# Nanobody changes against a bacterial MPN domain

The target was an MPN domain-containing protein from Gammaproteobacteria, possibly a single domain of it. Its site combined hydrophobic strand residues with polar loops and the edge of a helix.

Target sequence: MQHALANRQHETFAVLYLNNQHAILDMEELFQGTIDAASVYPREVVRHVLNKGAAAVILCHNHPSGSTQASQADIQITRRLQSALELIDVRVLDHLIVAGSHVVSFTEQGLM

Starting nanobody: EVQLVESGGGLVQAGGSLRLSCVASGITVRLSPLAWYRQPPGNERDWVATIVARYTGYADSVKGRFTVSRDNAKNTLYLQMNSLEPEDTATYYCWDRWRKIWGQGTLVTVSS

Predicted structure:
Amino acid sequence: MQHALANRQHETFAVLYLNNQHAILDMEELFQGTIDAASVYPREVVRHVLNKGAAAVILCHNHPSGSTQASQADIQITRRLQSALELIDVRVLDHLIVAGSHVVSFTEQGLM
Amino acid sequence: EVQLVESGGGLVQAGGSLRLSCVASGITVRLSPLAWYRQPPGNERDWVATIVARYTGYADSVKGRFTVSRDNAKNTLYLQMNSLEPEDTATYYCWDRWRKIWGQGTLVTVSS
Repeated sequence: MQHALANRQHETFAVLYLNNQHAILDMEELFQGTIDAASVYPREVVRHVLNKGAAAVILCHNHPSGSTQASQADIQITRRLQSALELIDVRVLDHLIVAGSHVVSFTEQGLM
Repeated sequence: EVQLVESGGGLVQAGGSLRLSCVASGITVRLSPLAWYRQPPGNERDWVATIVARYTGYADSVKGRFTVSRDNAKNTLYLQMNSLEPEDTATYYCWDRWRKIWGQGTLVTVSS
């Protein structure tokens, strides 16, 4: 995640899939381009979560600019995904922003 | 440049305790999705414990006996192993999911 996403020229949105014991099942890069409601599709995240048998996820994306600041779009898509996944009993544990060598957590920032 | 180095393995009697360390270089352990795996003699690597962000998880066989933690200041991942059993005999590896990098392993032998 940190190294793989740190060098991307475009924003990339990835999901880390966890089972109910928090074993890591997989990690997938699902979307590329500006991360917002028009580019991140809850139905696709739900489909992949169900295919992996995940009970929890951590959302991840990079900021190619190196900025560690979460945008309003980042916050809005996180809330939208939380709502969608709660309906199928899947928890969004955190959302991590990778900006170069730095990683920022939504939960540490009080954004979730 | 990126390296994970385990240490702390050795010979211990059943019921004893050991603490394994995994020192990381070239990456930060903070927030990283890290795990401990073990490979018993003649067997495949089995998941033992996960730490990612503020969350931990454990395989049923070690739950209540093992504790995963990290020290961000020392850039080190730990596995505290208590109430060791002969079935815990294995080479223990730390794993960085983001970079898909394994450490060299540290051998733990639990005698009856």

Every structure and every shift in binding described here was computed, and none was checked by experiment. Numbering is sequential along each chain rather than by an antibody scheme. Each step altered the parent sequence, meaning the best design up to then.

## Step 1: L31H, P33G

In the binder's CDR1, Leu31 lay against target Val103, Val104 and Ser105, and Pro33 against Leu16. The variant's predicted affinity sank below that of the parent sequence.

His31 hydrogen-bonded to target Glu108, but Gly33 had no steady contact and the pose shifted. Exchanging rigid proline for flexible glycine may have loosened the loop.

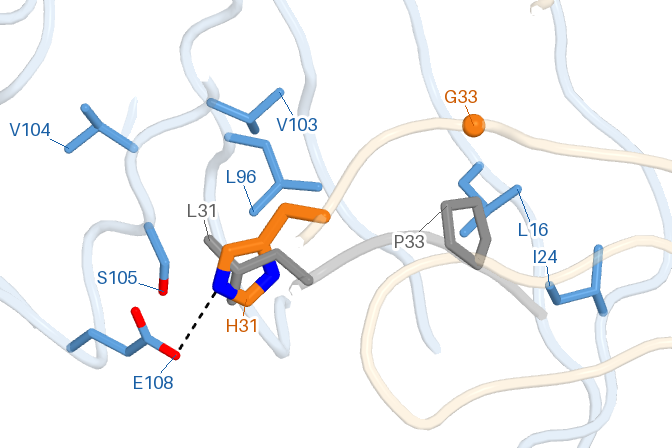
L31H and P33G near target Leu16, Val103 and Glu108, with old side chains gray, new ones orange and target residues blue. Here and below, any dashes link polar atoms that lie close in one sampled model; the text goes by what most predictions agree on, which may be fewer bonds.

## Step 2: V52L, G57Q, R97W, R99Q

In CDR2, Val52 touched target Ile58, and Gly57 grazed Gln21 and His22. In CDR3, Arg97 formed a salt bridge with target Asp26, and Arg99 touched His3. These changes appeared to impair modelled binding severely.

Leu52 added target Leu16, and Gln57 bonded to the Gln21 backbone. However, Trp97 could form no salt bridge, Gln99 lost steady contact, and several binder contacts with target His22 vanished, possibly through crowding.

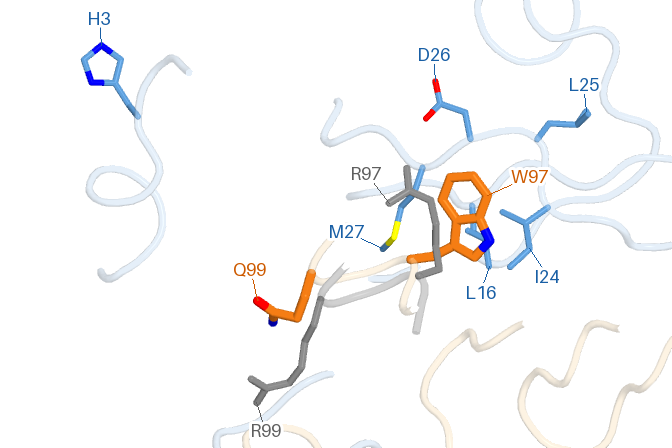
R97W and R99Q near target His3, Ile24 and Asp26.

## Step 3: T56I, R99N

Binder Thr56 hydrogen-bonded through its backbone to target His22, while Arg99 rested on His3. With these changes, the binder was predicted to hold the target less avidly.

Ile56 kept the backbone bond, and Asn99 bonded to the backbone of target Ala4. Lost packing by binder Trp47 on target His22 and binder Trp98 on target Val103 may have outweighed that gain.

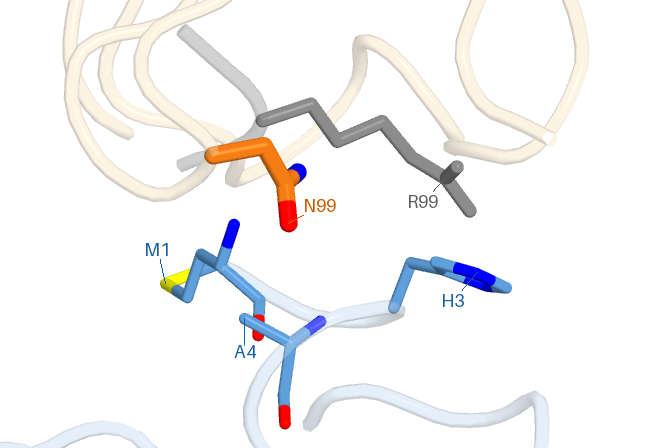
R99N near target Met1, His3 and Ala4.

## Step 4: L31H, T50S, V52I, G57K

Binder Leu31 covered target Val103 to Ser105, Thr50 bonded to the His22 backbone, Val52 met Ile58, and Gly57 skimmed Gln21 and His22. Relative to the parent sequence, computed binding deteriorated sharply.

The binder adopted a different pose, with Lys57 bonding to the backbone of target Ile24 and Leu25. Ser50 retained a hydroxyl but lost the bond, suggesting that threonine's shape mattered too.

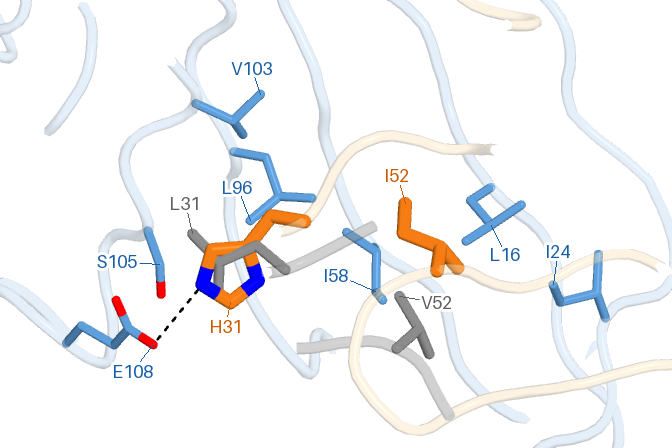
L31H and V52I near target Leu16, Ile58, Val103 and Glu108.

## Step 5: R54L, Y55H

In CDR2, Arg54 only brushed target Thr107, while Tyr55 touched His22 and Leu93 and bonded to the Leu93 backbone. The variant's predicted affinity rose above the parent's, and both changes were carried forward.

Leu54 settled against target Thr107 and Glu108. His55 preserved the Leu93 bond with a smaller ring, and binder Ala53 reached target Asp94. The shorter side chains may have let the loop sit closer.

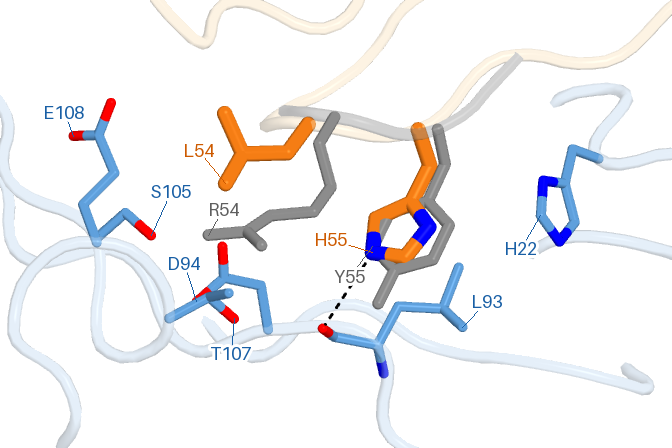
Y55H and R54L near target Leu93, Thr107 and Glu108.

## Step 6: G26S, L31N, T50P, A53K

Binder Gly26 grazed target Met1 and Gln2, Leu31 covered Val103 to Ser105, Thr50 bonded to the His22 backbone, and Ala53 touched Asp94. The set appeared to weaken modelled binding greatly.

In a shifted pose, Asn31 bonded to target Val103 and Glu108, and Lys53 paired with Asp94. Pro50, unable to donate a hydrogen bond, lost steady contact, a plausible cost that these additions did not repay.

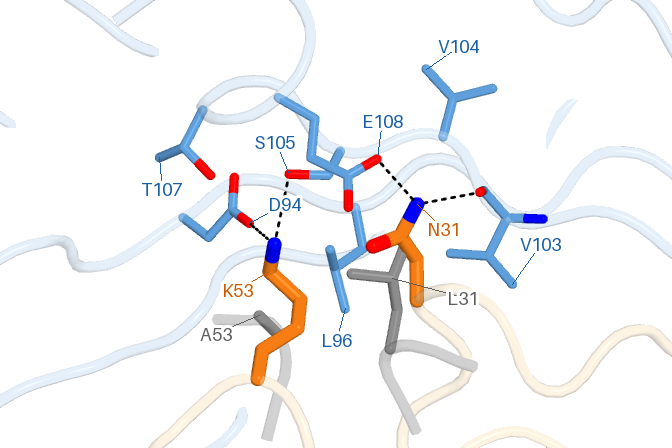
L31N and A53K near target Asp94, Val103 and Glu108.

## Step 7: L31N, L54I, R97E, W98F

Binder Leu31 lay on target Val103 to Ser105, Leu54 touched Thr107 and Glu108, and Arg97 paired with Asp26. Binder Trp98 sat among target Ala4, Leu5, Cys60, Leu96 and Val98. With these changes, the binder was expected to bind more avidly, and all four entered the parent sequence.

Asn31's amide bonded to target Glu108 and the Val103 backbone, while Phe98 fitted against Met27, Cys60, Val98 and Val103. Ile54 made little contact, but binder His55 gained a bond to target Asp94. Glu97 packed against target Leu16, Ile24 and Met27 and kept a bond to the Met27 backbone, despite the like charge of nearby Asp26. Better fit may have outweighed that repulsion, though no single change could be credited.

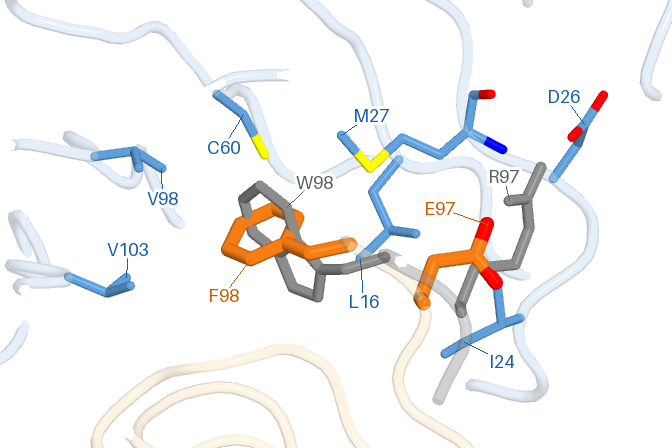
W98F and R97E near target Asp26, Met27, Cys60 and Val103.

## Step 8: T50P, Y58W

Binder Thr50 bonded to the backbone of target His22 and touched Ile24, while Tyr58 skimmed Gln21. Against the parent sequence, computed binding fell steeply.

Trp58 made a backbone bond to target Gln21. Pro50 touched His22 and Ala23 without bonding, and binder His55 lost target Asp94, suggesting that CDR2 had been unsettled.

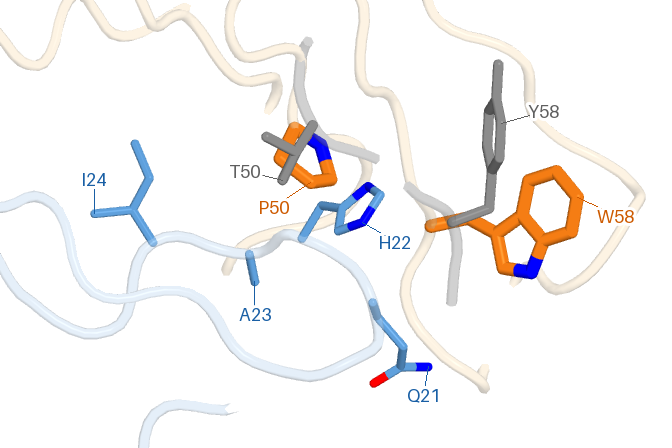
T50P and Y58W near target Gln21, His22 and Ile24.

## Step 9: T50H, A53S

Binder Thr50 held the backbone of target His22, and Ala53 lay loosely beside Asp94, Leu96 and Ser105. The variant's predicted affinity dropped below the parent's.

His50 kept the bond, and Ser53 added one to target Asp94. Yet binder Trp47 left target Gln21 and His22, and binder His55 lost its bond to target Leu93. The imidazole may have been too bulky.

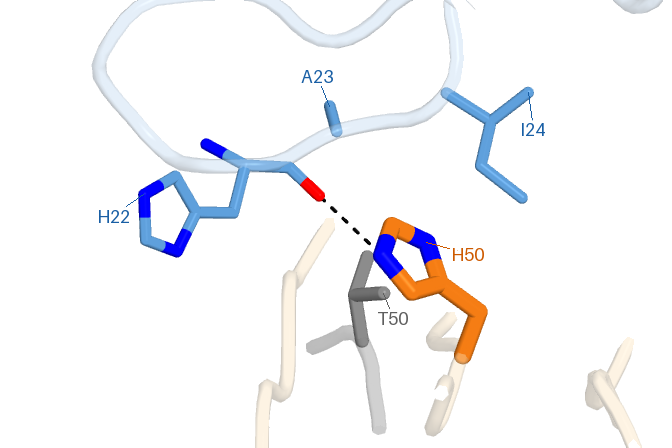
T50H near target His22, Ala23 and Ile24.

## Step 10: T28H, N31Y, T50V, T56N

Binder Thr28 bonded to the backbone of target Ser101, Asn31 to Val103 and Glu108, and both Thr50 and Thr56 to His22. These changes appeared to impair modelled binding heavily.

Asn56 kept its backbone bond, but His28, Tyr31 and Val50 lost the bonds of their predecessors. Valine mimics threonine's shape without the hydroxyl, and packing alone probably could not replace these polar links.

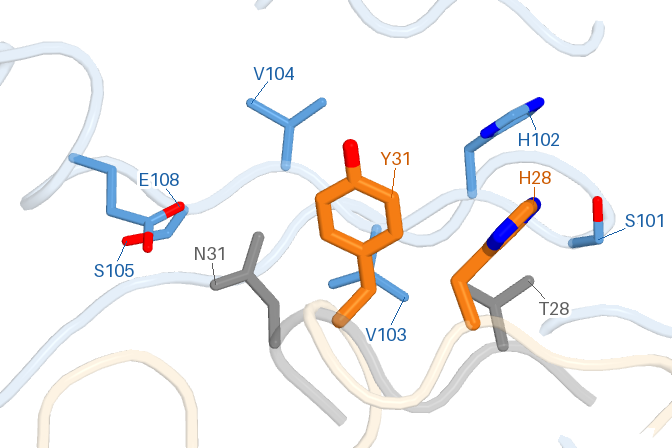
N31Y and T28H near target Ser101, Val103 and Glu108.

## Step 11: N31L, H55Y, E97R, F98W

These changes restored starting residues. Binder Asn31 had bonded to target Val103 and Glu108, His55 to Leu93 and Asp94, and Glu97 to Met27, while Phe98 lay against Cys60 and Val103. With the reversions, the binder was predicted to bind far less avidly.

Arg97 regained the salt bridge to target Asp26, but Leu31 made no hydrogen bonds, Tyr55 missed Asp94, and Trp98 moved toward Met1 and Gln2. The smaller residues evidently suited the site better as a group.

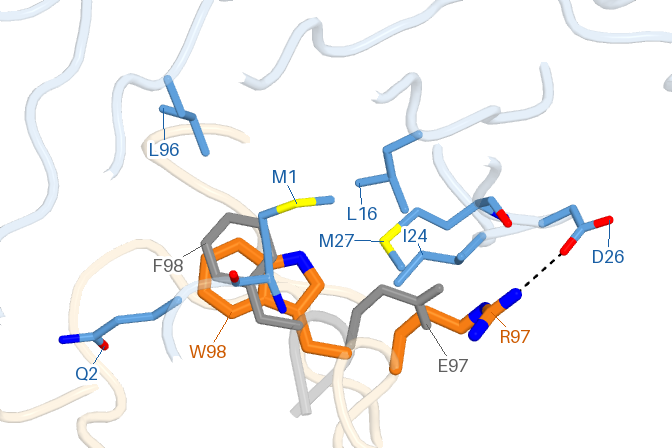
F98W and E97R near target Met1, Asp26 and Met27.

## Step 12: R30H, S32D, A35P, E97R

Binder Arg30 paired with target Glu108, Ser32 grazed Val103, Ala35 grazed Ile24, and Glu97 lay on Leu16, Ile24 and Met27. Relative to the parent sequence, computed binding worsened greatly.

The pose shifted, with Asp32 bonding to target Met1 and Gln2, Pro35 touching Ile24, and Arg97 bonding to the Leu25 backbone. Both His30 and binder Asn31 lost target Glu108, which probably removed an anchor for CDR1.

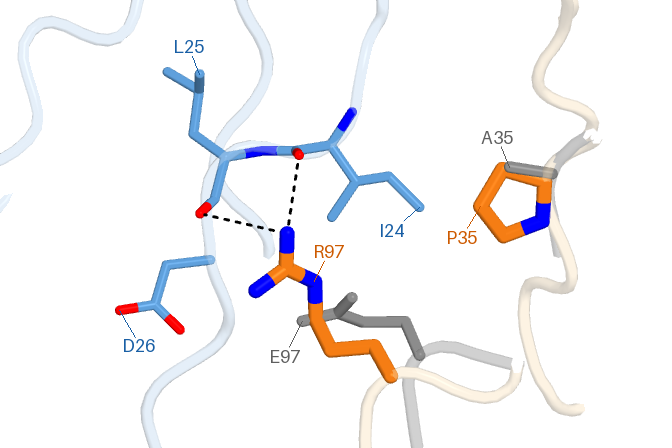
E97R and A35P near target Ile24, Leu25 and Asp26, with the old binder laid onto the new pose.

## Step 13: T28G, E97Q

Binder Thr28 bonded to the backbone of target Ser101, and Glu97 bonded to that of Met27, close to Asp26. The variant's predicted affinity stayed about level, and the parent sequence was kept.

Gly28 lost steady contact. Gln97 still packed on target Leu16, Ile24 and Met27, shedding both the repulsion and the hydrogen bond. Shape may have mattered more than charge here, although the two changes could have offset each other.

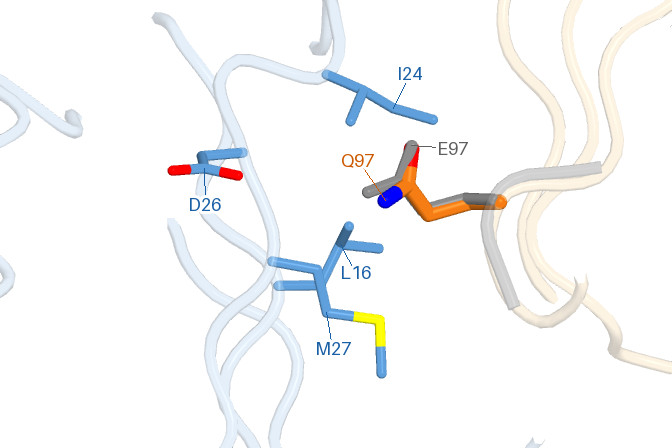
E97Q near target Leu16, Ile24, Asp26 and Met27.

## Step 14: R30K, G57R

Binder Arg30 formed a salt bridge with target Glu108, and Gly57 lightly touched Gln21 and His22. The pair appeared to reduce modelled binding.

Lys30 preserved the bridge, while Arg57 reached target Asn20 and Ile24. The pose shifted, and binder Thr50 and His55 lost their bonds to the target backbone, perhaps because arginine needed room that glycine had left free.

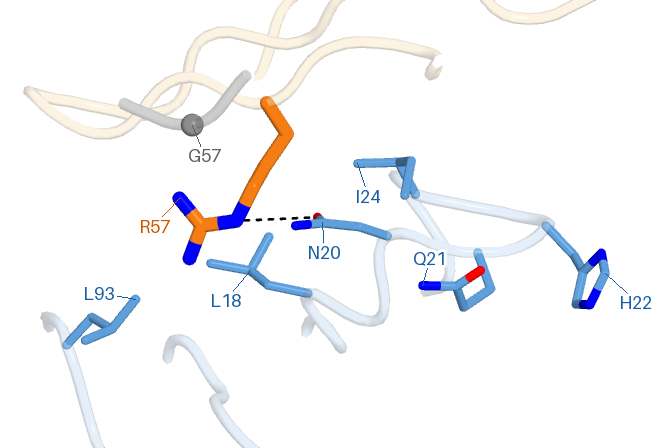
G57R near target Asn20, Gln21, His22 and Ile24.

## Step 15: V52N, T56L, G57P, F98I

Binder Val52 rested on target Leu16 and Ile58, Thr56 and Gly57 bordered His22, and Phe98 occupied the patch around Cys60. With these changes, the binder was expected to bind much less avidly.

No reliable pose emerged, so contacts could not explain the result. Polar asparagine against a hydrophobic surface and proline's backbone restraint were plausible liabilities.

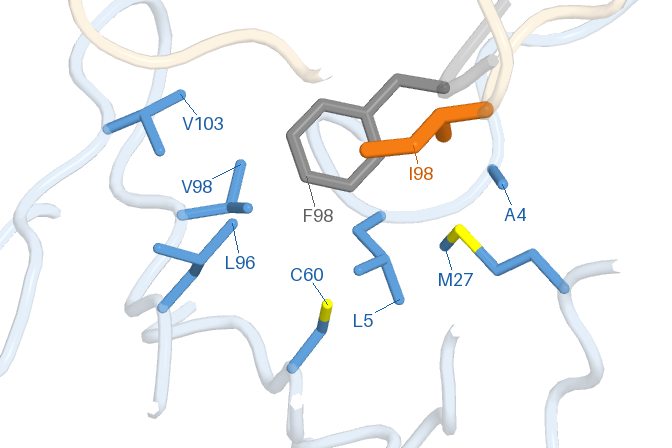
F98I near target Met27, Cys60 and Val103, with the variant laid onto the parent's pose.

## Step 16: T50I, F98W

Binder Thr50 bonded to the backbone of target His22, and Phe98 touched Met27, Cys60, Val98 and Val103. Compared with the parent sequence, computed binding declined sharply.

Ile50 packed without bonding, Trp98 missed target Val103, and binder His55 lost target Asp94. The missing hydroxyl, the larger ring or both could have been responsible.

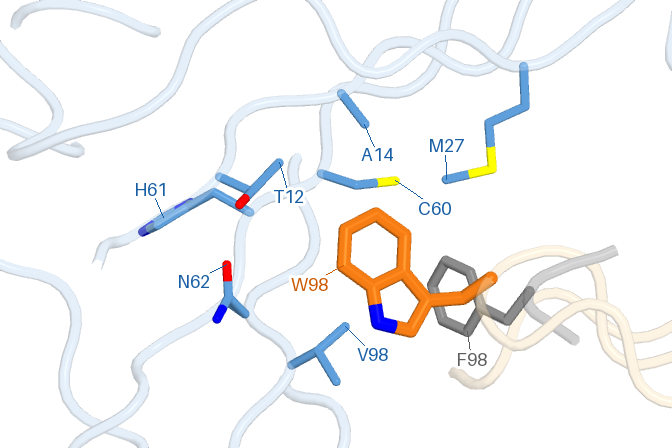
F98W near target Met27, Cys60 and Val98.

## Step 17: N31K, H55K, T56N, G57N

Binder Asn31 bonded to target Val103 and Glu108, His55 to Leu93 and Asp94, and Thr56 to His22, which Gly57 also grazed. The variant's predicted affinity sank far below the parent's.

The complex could not be placed with confidence, leaving the cause uncertain. Lysines might have complemented the target's acidic residues, but perhaps could not reproduce the short-range bonds of asparagine and histidine.

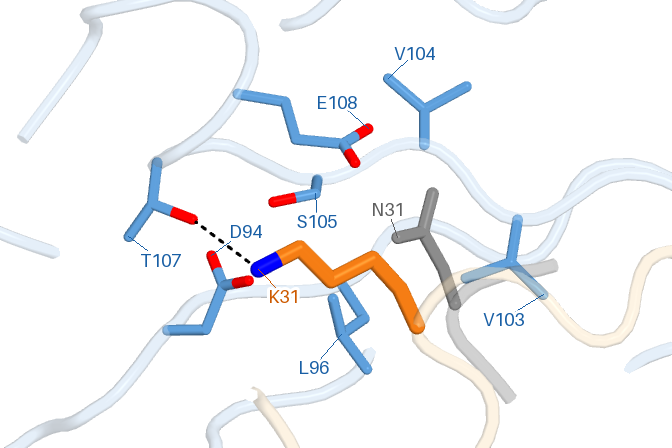
N31K near target Asp94, Val103 and Glu108.

## The best design and what the target favored

The best design came from step 7 and differed from the start by L31N, R54I, Y55H, R97E and W98F. It was predicted to bind far better than the starting nanobody, with a confidently modelled interface.

Final sequence: EVQLVESGGGLVQAGGSLRLSCVASGITVRNSPLAWYRQPPGNERDWVATIVAIHTGYADSVKGRFTVSRDNAKNTLYLQMNSLEPEDTATYYCWDEFRKIWGQGTLVTVSS

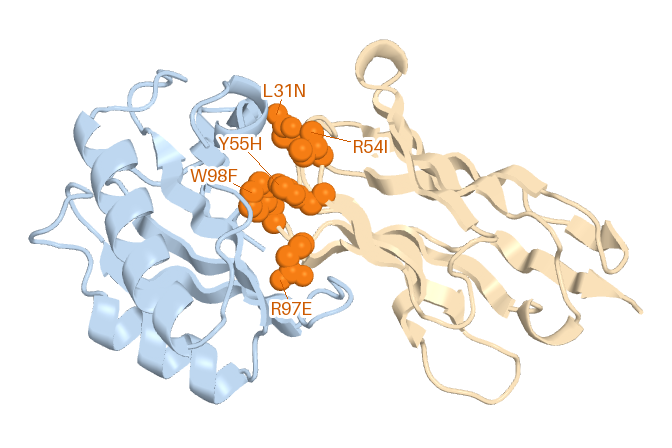
The whole final complex, with the target pale blue, the binder pale orange and side chains that differ from the start as orange spheres.

Because changes always came in groups, preferences at single positions remained inferences. The predictions favored compact polar side chains facing exposed target backbone: binder Asn31 at target Val103 and Glu108, His55 at Leu93 and Asp94, and Thr50 at His22. Binder Trp47, Thr56 and Asp60 also held the target's Gln21 to Ala23 loop, while Arg30 and Lys100 supplied positive charges opposite target Glu108 and Asp26.

On the hydrophobic surface, the predictions favored moderate bulk: binder Val52 against target Leu16 and Ile58, and Phe98 against Met27, Cys60, Val98 and Val103. Binder position 97 accepted glutamate or glutamine lying across target Leu16, Ile24 and Met27.

The predictions argued against replacing binder Thr50 or Gly57, introducing prolines, or restoring Arg97 and Trp98, since every variant that did so fared worse. New hydrogen bonds and salt bridges seldom appeared to pay when they displaced existing contacts.